# A helical minibinder against a Hanseniaspora glutaredoxin domain

The target is a glutaredoxin domain-containing protein from the yeast Hanseniaspora; the sequence used may be just one domain of it.

Target sequence: MPITYEQAKAEVEQIISSNKLVLFTASWCPDCVYVKEVLTKHDVLDKFFVWELANYEKGSDDFKTYCKVWFEQACGQQNIPLLFTDGVYFGTEHQIRSWEKNDKIEKNINKFFH

Starting binder, 81 residues: GRRVSKKEVREFVKDDPEGLEILKEFEEMFGDEDDSTNPLLARLRKYYEKKIASVNREKYRRLDKALLKGDLEEAKRILNQ

The two are predicted to dock like this:
Amino acid sequence: MPITYEQAKAEVEQIISSNKLVLFTASWCPDCVYVKEVLTKHDVLDKFFVWELANYEKGSDDFKTYCKVWFEQACGQQNIPLLFTDGVYFGTEHQIRSWEKNDKIEKNINKFFH
Amino acid sequence: GRRVSKKEVREFVKDDPEGLEILKEFEEMFGDEDDSTNPLLARLRKYYEKKIASVNREKYRRLDKALLKGDLEEAKRILNQ
């Protein structure tokens, strides 16, 4: 069943508005695997709603294109993984790599929850 | 989009105390080692949505598009209209 851009947009917008932390991923993406592994190591992955692109790939080749368009609009770039807090984009795997290098993963993630 | 430095963003919001606080809080939360200012610009776009969109939705739409592109000169012109 084909999906429209407006349906794809509405779904991702509902997700980022309904969840404090959102991680947009695909299981086949090495950078996404890295982020999940680091967040698991620090016992904070369960604080994220983890969105998985593979759940939608059977629906339409257009869905992936629509997500890229939306990611470009929301984040200024298309590549996953993408991290959101309170409905606003805050980083990619580069942010997680920087926090891991500086031993700040738990501290910074917990700040979002006060 | 055009890469924008943190110095350019600071100059852009220099006369806006709330904008300066957003920049300060971003640096405290996310650090200085960020490769891109797109996350900082996303926070400013949300701030301007709250501040402007209910009063002038078209001005906000134009401002948001300029900030997404990193065109801070155009964004400033729009704010001054």

The target's site spans a strand carrying Val88, Tyr89 and Phe90, and neighbouring helices that present Gln73, Gln95, Trp99, Lys111 and Phe112. The starting binder meets it mainly through its second and third helices and the loop between them.

All structures and outcomes here are computed, not measured. Mutations are always in the binder, and each trial builds on and is compared with the current lead, initially the starting design.

## Trial 1

Lys6Leu with Phe30Val makes the modelled interaction much weaker. Lys6 has no steady target contact, whereas Phe30 rests against the target's Phe90, Gln95, Trp99 and Phe112. Valine offers this largely aromatic pocket less surface, but the variant cannot be placed reliably and neither mutation can be singled out.

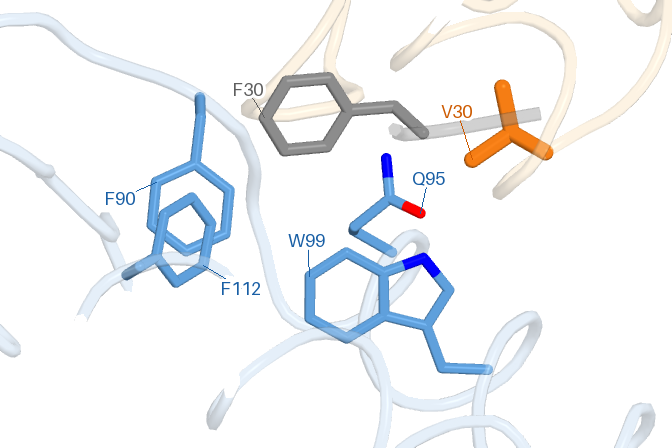
Phe30Val overlaid on the earlier pose near target Phe90, Gln95, Trp99 and Phe112, with the old side chain gray, the new orange and the target blue. Only one of the repeated predictions is pictured each time, with dashes for its possible hydrogen bonds; some don't hold up in repeat predictions, and the text doesn't count them.

## Trial 2

Asp34Ile and Leu68Asp together score far below the current lead. Loop residue Asp34 only grazes target Gln95, and Leu68, in helix 4, leans on target Gln73. Trading that nonpolar contact for a charge may be costly, though the new arrangement is uncertain.

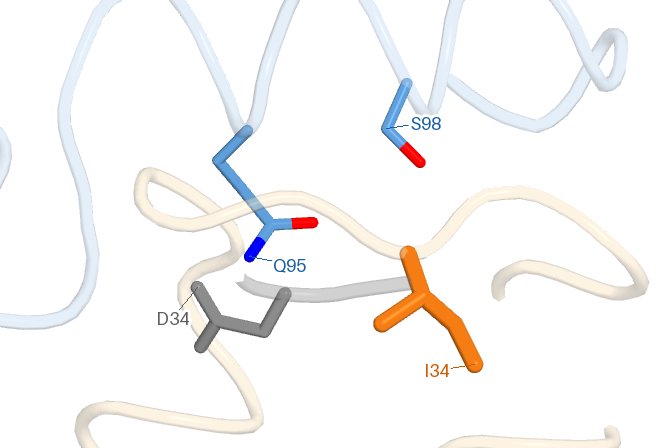
Asp34Ile overlaid on the earlier pose beside target Gln95 and Ser98.

## Trial 3

Combining Glu33Ile with Asn38Tyr is expected to hurt. Glu33 hydrogen-bonds to target Ser98 and Asn102, which an isoleucine side chain cannot do. Tyrosine adds bulk where Asn38 skims target Cys75, Gly76 and Tyr89. No dependable pose emerges to distinguish these effects.

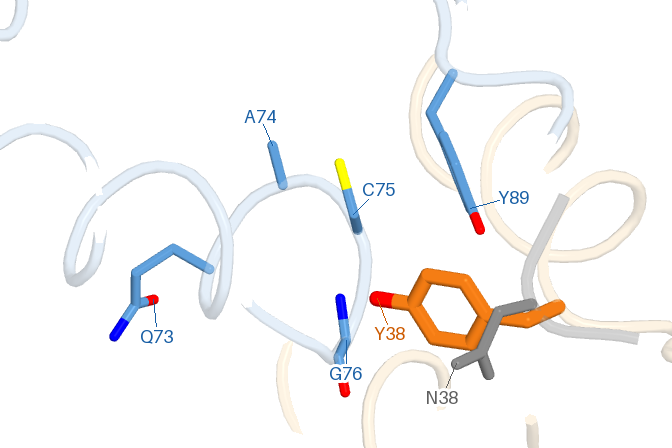
Asn38Tyr with target Gln73, Cys75, Gly76 and Tyr89.

## Trial 4

With Asn38Asp and Ala42Ser, the modelled interaction gets weaker and its geometry becomes doubtful. Both original residues sit in helix 3, lightly touching target Tyr89 and its surroundings. Such faint contacts do not explain the loss.

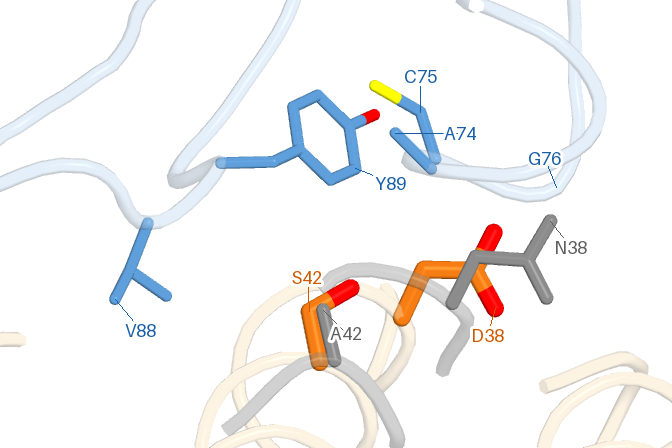
Asn38Asp and Ala42Ser near target Ala74, Cys75 and Tyr89.

## Trial 5

Glu28Leu, Phe30Val and Arg43Asn together score above the starting design and become the current lead. Glu28 hardly reached target Lys111, but Leu28 hydrogen-bonds to it through the main chain. Val30 keeps contact with target Phe90 and forms a main-chain hydrogen bond to target Trp99. Where Arg43 brushed target Thr85 and Val88, the shorter Asn43 bonds to the backbone of target Tyr89.

Elsewhere, Phe26 gains contact with target Phe90, and Glu33 and Asp34 settle against target Asn102 and Ser98, respectively. Glu33 loses its bond to that serine, while Lys46 and Leu68 lose their packing. These scattered changes suggest that the binder reseats itself. Since Phe30Val also appears in trial 1, its effect may depend on the accompanying mutations.

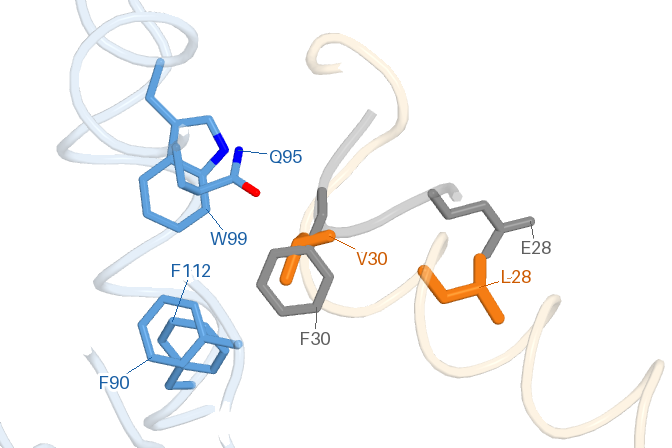
Phe30Val and Glu28Leu, with target Phe90, Gln95, Trp99 and Phe112.

## Trial 6

Ser36His and Lys69Asn are expected to help, and both are carried forward. Ser36 has no lasting contact, whereas His36 reaches from the loop to lie against target His94. Pro39 also gains contact with target Gly91. Position 69 stays clear of the target, making the histidine ring the likelier contributor, although it is not tested alone.

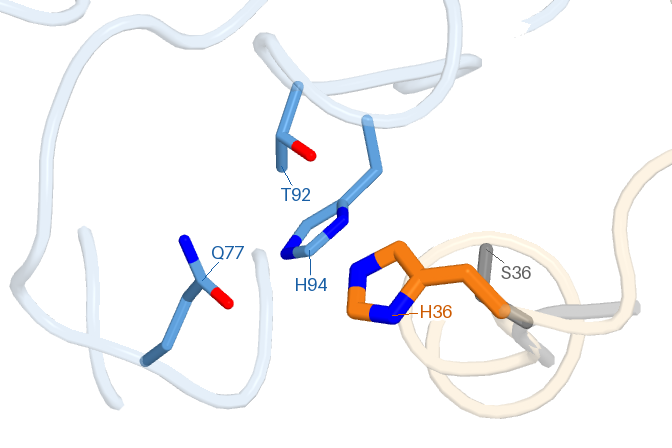
Ser36His near target Gln77, Thr92 and His94.

## Trial 7

Arg2Lys plus Lys6Leu scores far below the current lead, with no trustworthy placement. Neither original residue, both near the N-terminus, holds a steady target contact, so the interface offers no explanation.

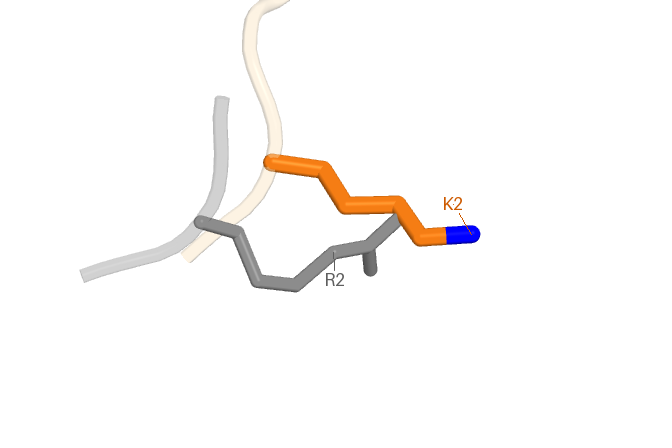
Arg2Lys overlaid on the earlier pose, with no target residue close enough to draw.

## Trial 8

The modelled interaction gets much weaker with Lys6Leu, Val13Ile and Tyr60Phe. The first two lie in helix 1, off the interface. Tyr60, which loses its hydroxyl, only skims target Gln73. The variant's pose is unreliable, and the contacts leave the cause open.

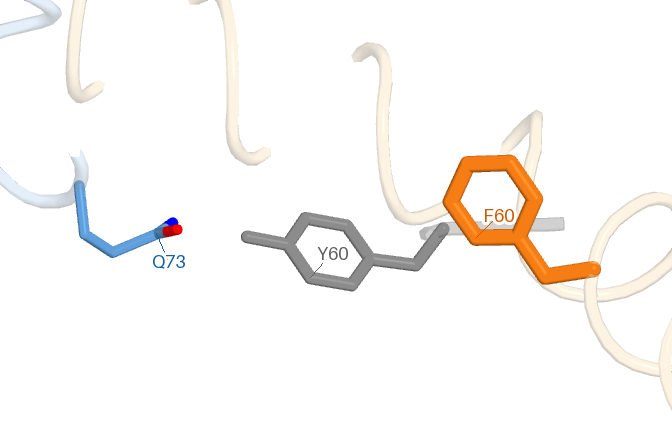
Tyr60Phe overlaid on the earlier pose beside target Gln73.

## Trial 9

Ala42Asp with Asp64Ala is expected to hurt considerably. In the current lead, Ala42 nestles against target Cys75 and Tyr89, and Asp64 hydrogen-bonds to target Gln73. The pair probably forces a charge into a snug space while removing a bond, though no firm pose confirms this.

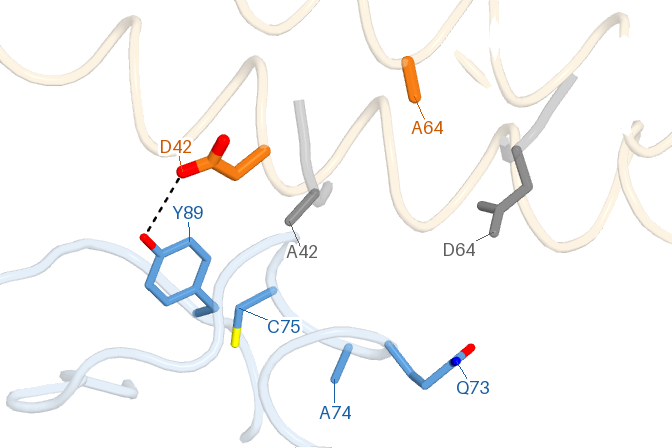
Ala42Asp and Asp64Ala with target Gln73, Ala74, Cys75 and Tyr89.

## Trial 10

Lys6Leu and Asp35Ile make the modelled interaction stronger, and this variant becomes the current lead. Neither position contacts the target steadily, before or after. However, Met29 gains packing on target Thr85, while Asp34 gains a main-chain hydrogen bond to target Gln95 and contact with target Trp99. Val30 loses its packing on that tryptophan, and Asn38 its packing on target Tyr89.

The benefit appears indirect, perhaps because Ile35 reshapes the loop beside Asp34. Lys6Leu also occurs in three lower-scoring variants, so its own effect remains unresolved.

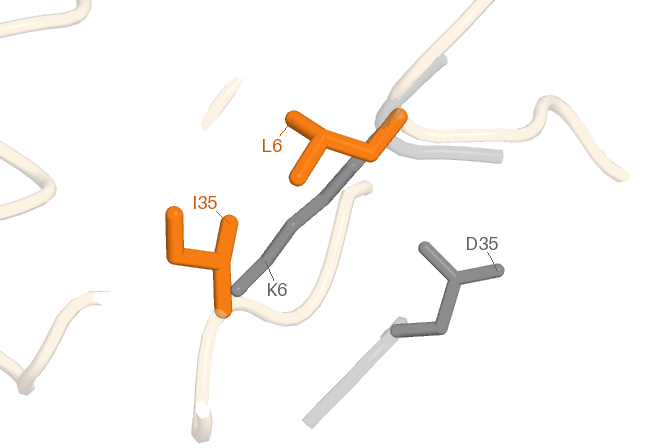
Lys6Leu and Asp35Ile, with no target residue close enough to draw.

## Trial 11

Together, Phe26Thr, Glu33Ala and Asn43Phe score far below the current lead and leave the docking uncertain. Glu33 by now only brushes target Lys104. The likelier costs are losing the Phe26 ring against target Phe90 and the Asn43 amide that bonds to the backbone of target Tyr89.

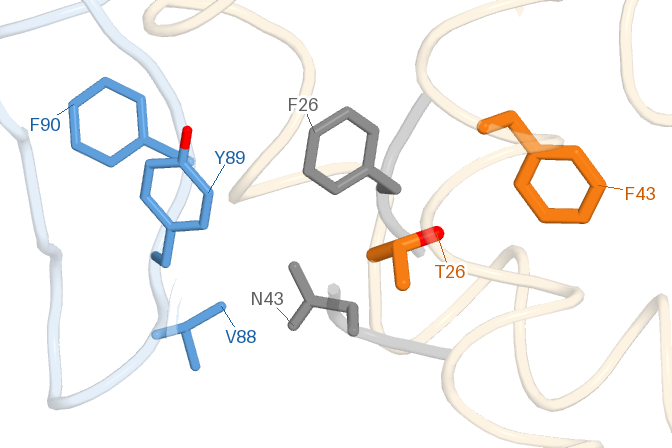
Phe26Thr and Asn43Phe overlaid on the earlier pose near target Val88, Tyr89 and Phe90.

## Trial 12

Pro39Lys with Leu68Phe greatly weakens the modelled interaction, and no convincing pose remains. Pro39 fits against target Tyr89, Phe90 and Gly91, a surface that plausibly suits a compact ring better than a long, charged chain. Leu68 makes only glancing contact with target Glu72 and Gly76.

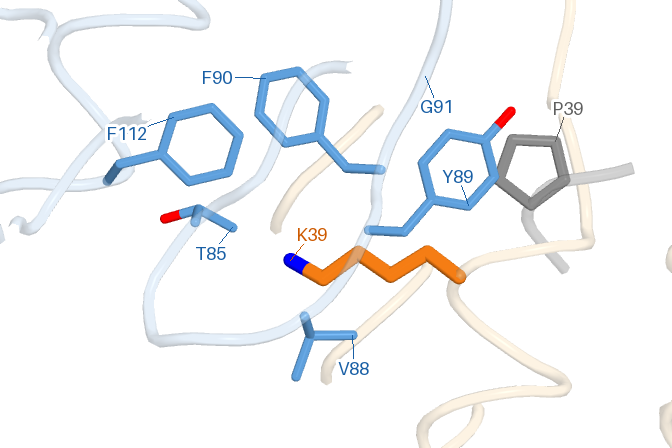
Pro39Lys with target Tyr89, Phe90, Gly91 and Phe112.

## Trial 13

Asn38Ile and Pro39Val are expected to hurt badly. Asn38 now hydrogen-bonds to target Tyr89 and the backbone of target Cys75, bonds that isoleucine's side chain cannot supply. Valine keeps position 39 nonpolar but lacks proline's rigid ring. With the pose in doubt, either could be responsible.

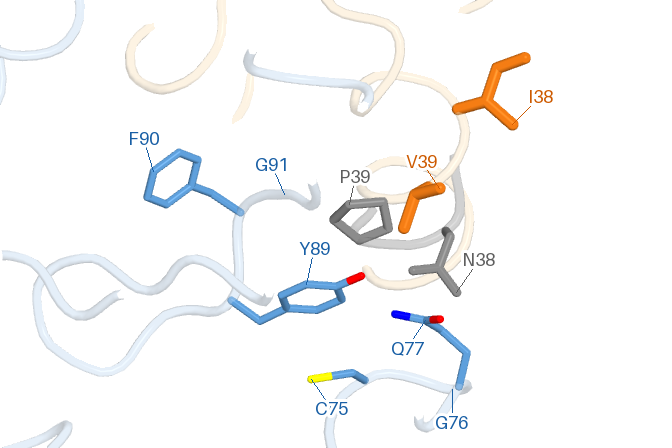
Asn38Ile and Pro39Val overlaid on the earlier pose near target Cys75, Tyr89 and Phe90.

## Trial 14

The variant carrying Val30Gly and Ala42Val scores far below the current lead and lacks a well-defined pose. Glycine removes the side chain touching target Phe90 and Gln95, and may loosen the helix whose backbone bonds to target Trp99. Valine at position 42 may crowd target Cys75 and Tyr89.

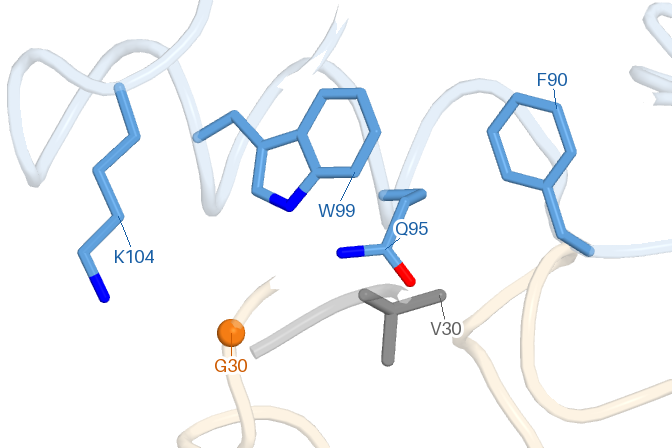
Val30Gly overlaid on the earlier pose near target Phe90, Gln95 and Trp99.

## Trial 15

With Leu28Phe and Lys46Tyr, the modelled interaction gets far weaker and cannot be located with confidence. Leu28 bonds to target Lys111 through its backbone, which phenylalanine could also do, and Lys46 scarcely meets target Gly87. These contacts do not account for the drop.

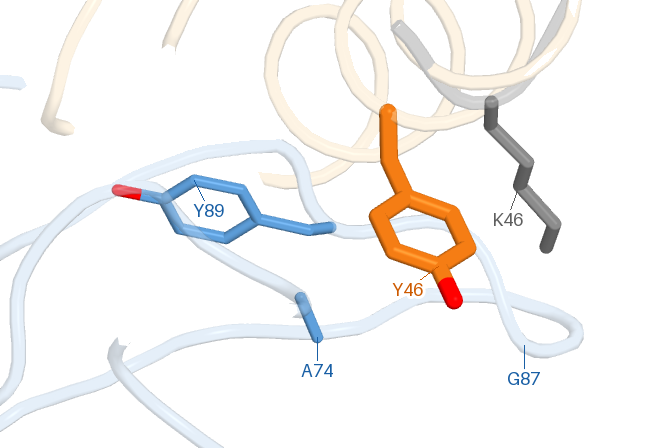
Lys46Tyr overlaid on the earlier pose near target Ala74, Gly87 and Tyr89.

## Trial 16

Asp34Lys, Asn38Gln and Asn43Leu are expected to hurt severely. Asp34 forms a salt bridge with target Lys104 and a hydrogen bond with target Asn102, so reversing its charge probably introduces repulsion. Glutamine may be too long to preserve Asn38's bonds, and leucine cannot replace Asn43's bond to the target strand. The model yields no secure arrangement.

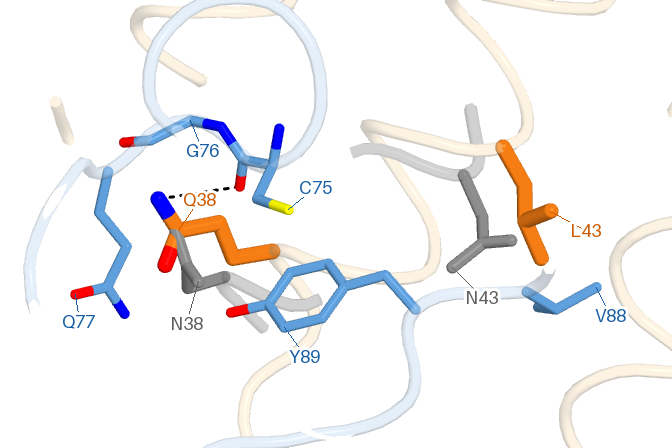
Asn38Gln and Asn43Leu with target Cys75, Val88 and Tyr89.

## Trial 17

Phe26Leu, Met29Tyr and Pro39Ala score far below the current lead, without a credible pose. All three original residues touch target Phe90, and flexible Met29 also fits against target Thr85, Val88 and Phe112. Shrinking two side chains and putting a bulky ring on the third probably spoils this shared fit.

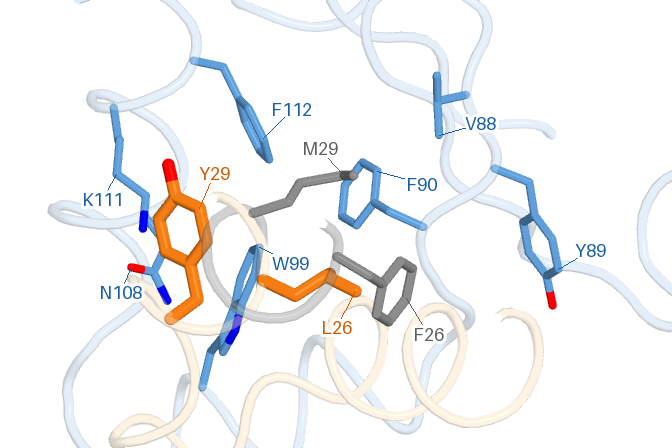
Met29Tyr and Phe26Leu overlaid on the earlier pose near target Val88, Phe90 and Phe112.

## The final design

The best design comes from trial 10. It carries Lys6Leu, Glu28Leu, Phe30Val, Asp35Ile, Ser36His, Arg43Asn and Lys69Asn, scores far above the start and has a confidently predicted interface.

Final sequence: GRRVSLKEVREFVKDDPEGLEILKEFELMVGDEDIHTNPLLANLRKYYEKKIASVNREKYRRLDKALLNGDLEEAKRILNQ

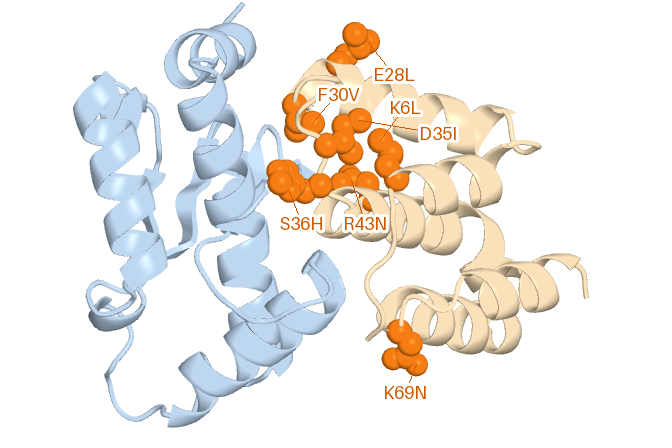
The final complex, with the target pale blue, the binder pale orange and side chains that differ from the start as orange spheres.

## What the target wants

The predictions favor a closely fitted nonpolar cluster around target Phe90: an aromatic ring at binder position 26, flexible methionine at 29, compact valine at 30 and proline at 39. Small Ala42 suits the space beside target Cys75 and Tyr89.

Around this core, they favor precisely placed polar groups. The binder's Asn38, Asn43 and Arg45 hydrogen-bond to the target backbone at Cys75, Tyr89 and Gln73, respectively, while the main chain at binder positions 28 and 30 engages target Lys111 and Trp99. In the binder's loop, acidic Asp34 pairs with target Lys104, and the His36 ring lies against target His94 and Gln95.

The predictions argue against charge at binder positions 39 and 42, extra bulk at 29 and 42, smaller side chains at 26, glycine at 30, a positive charge at 34, and nonpolar replacements for Asn38 and Asn43. Because every trial combines mutations, these preferences are inferences about the individual positions.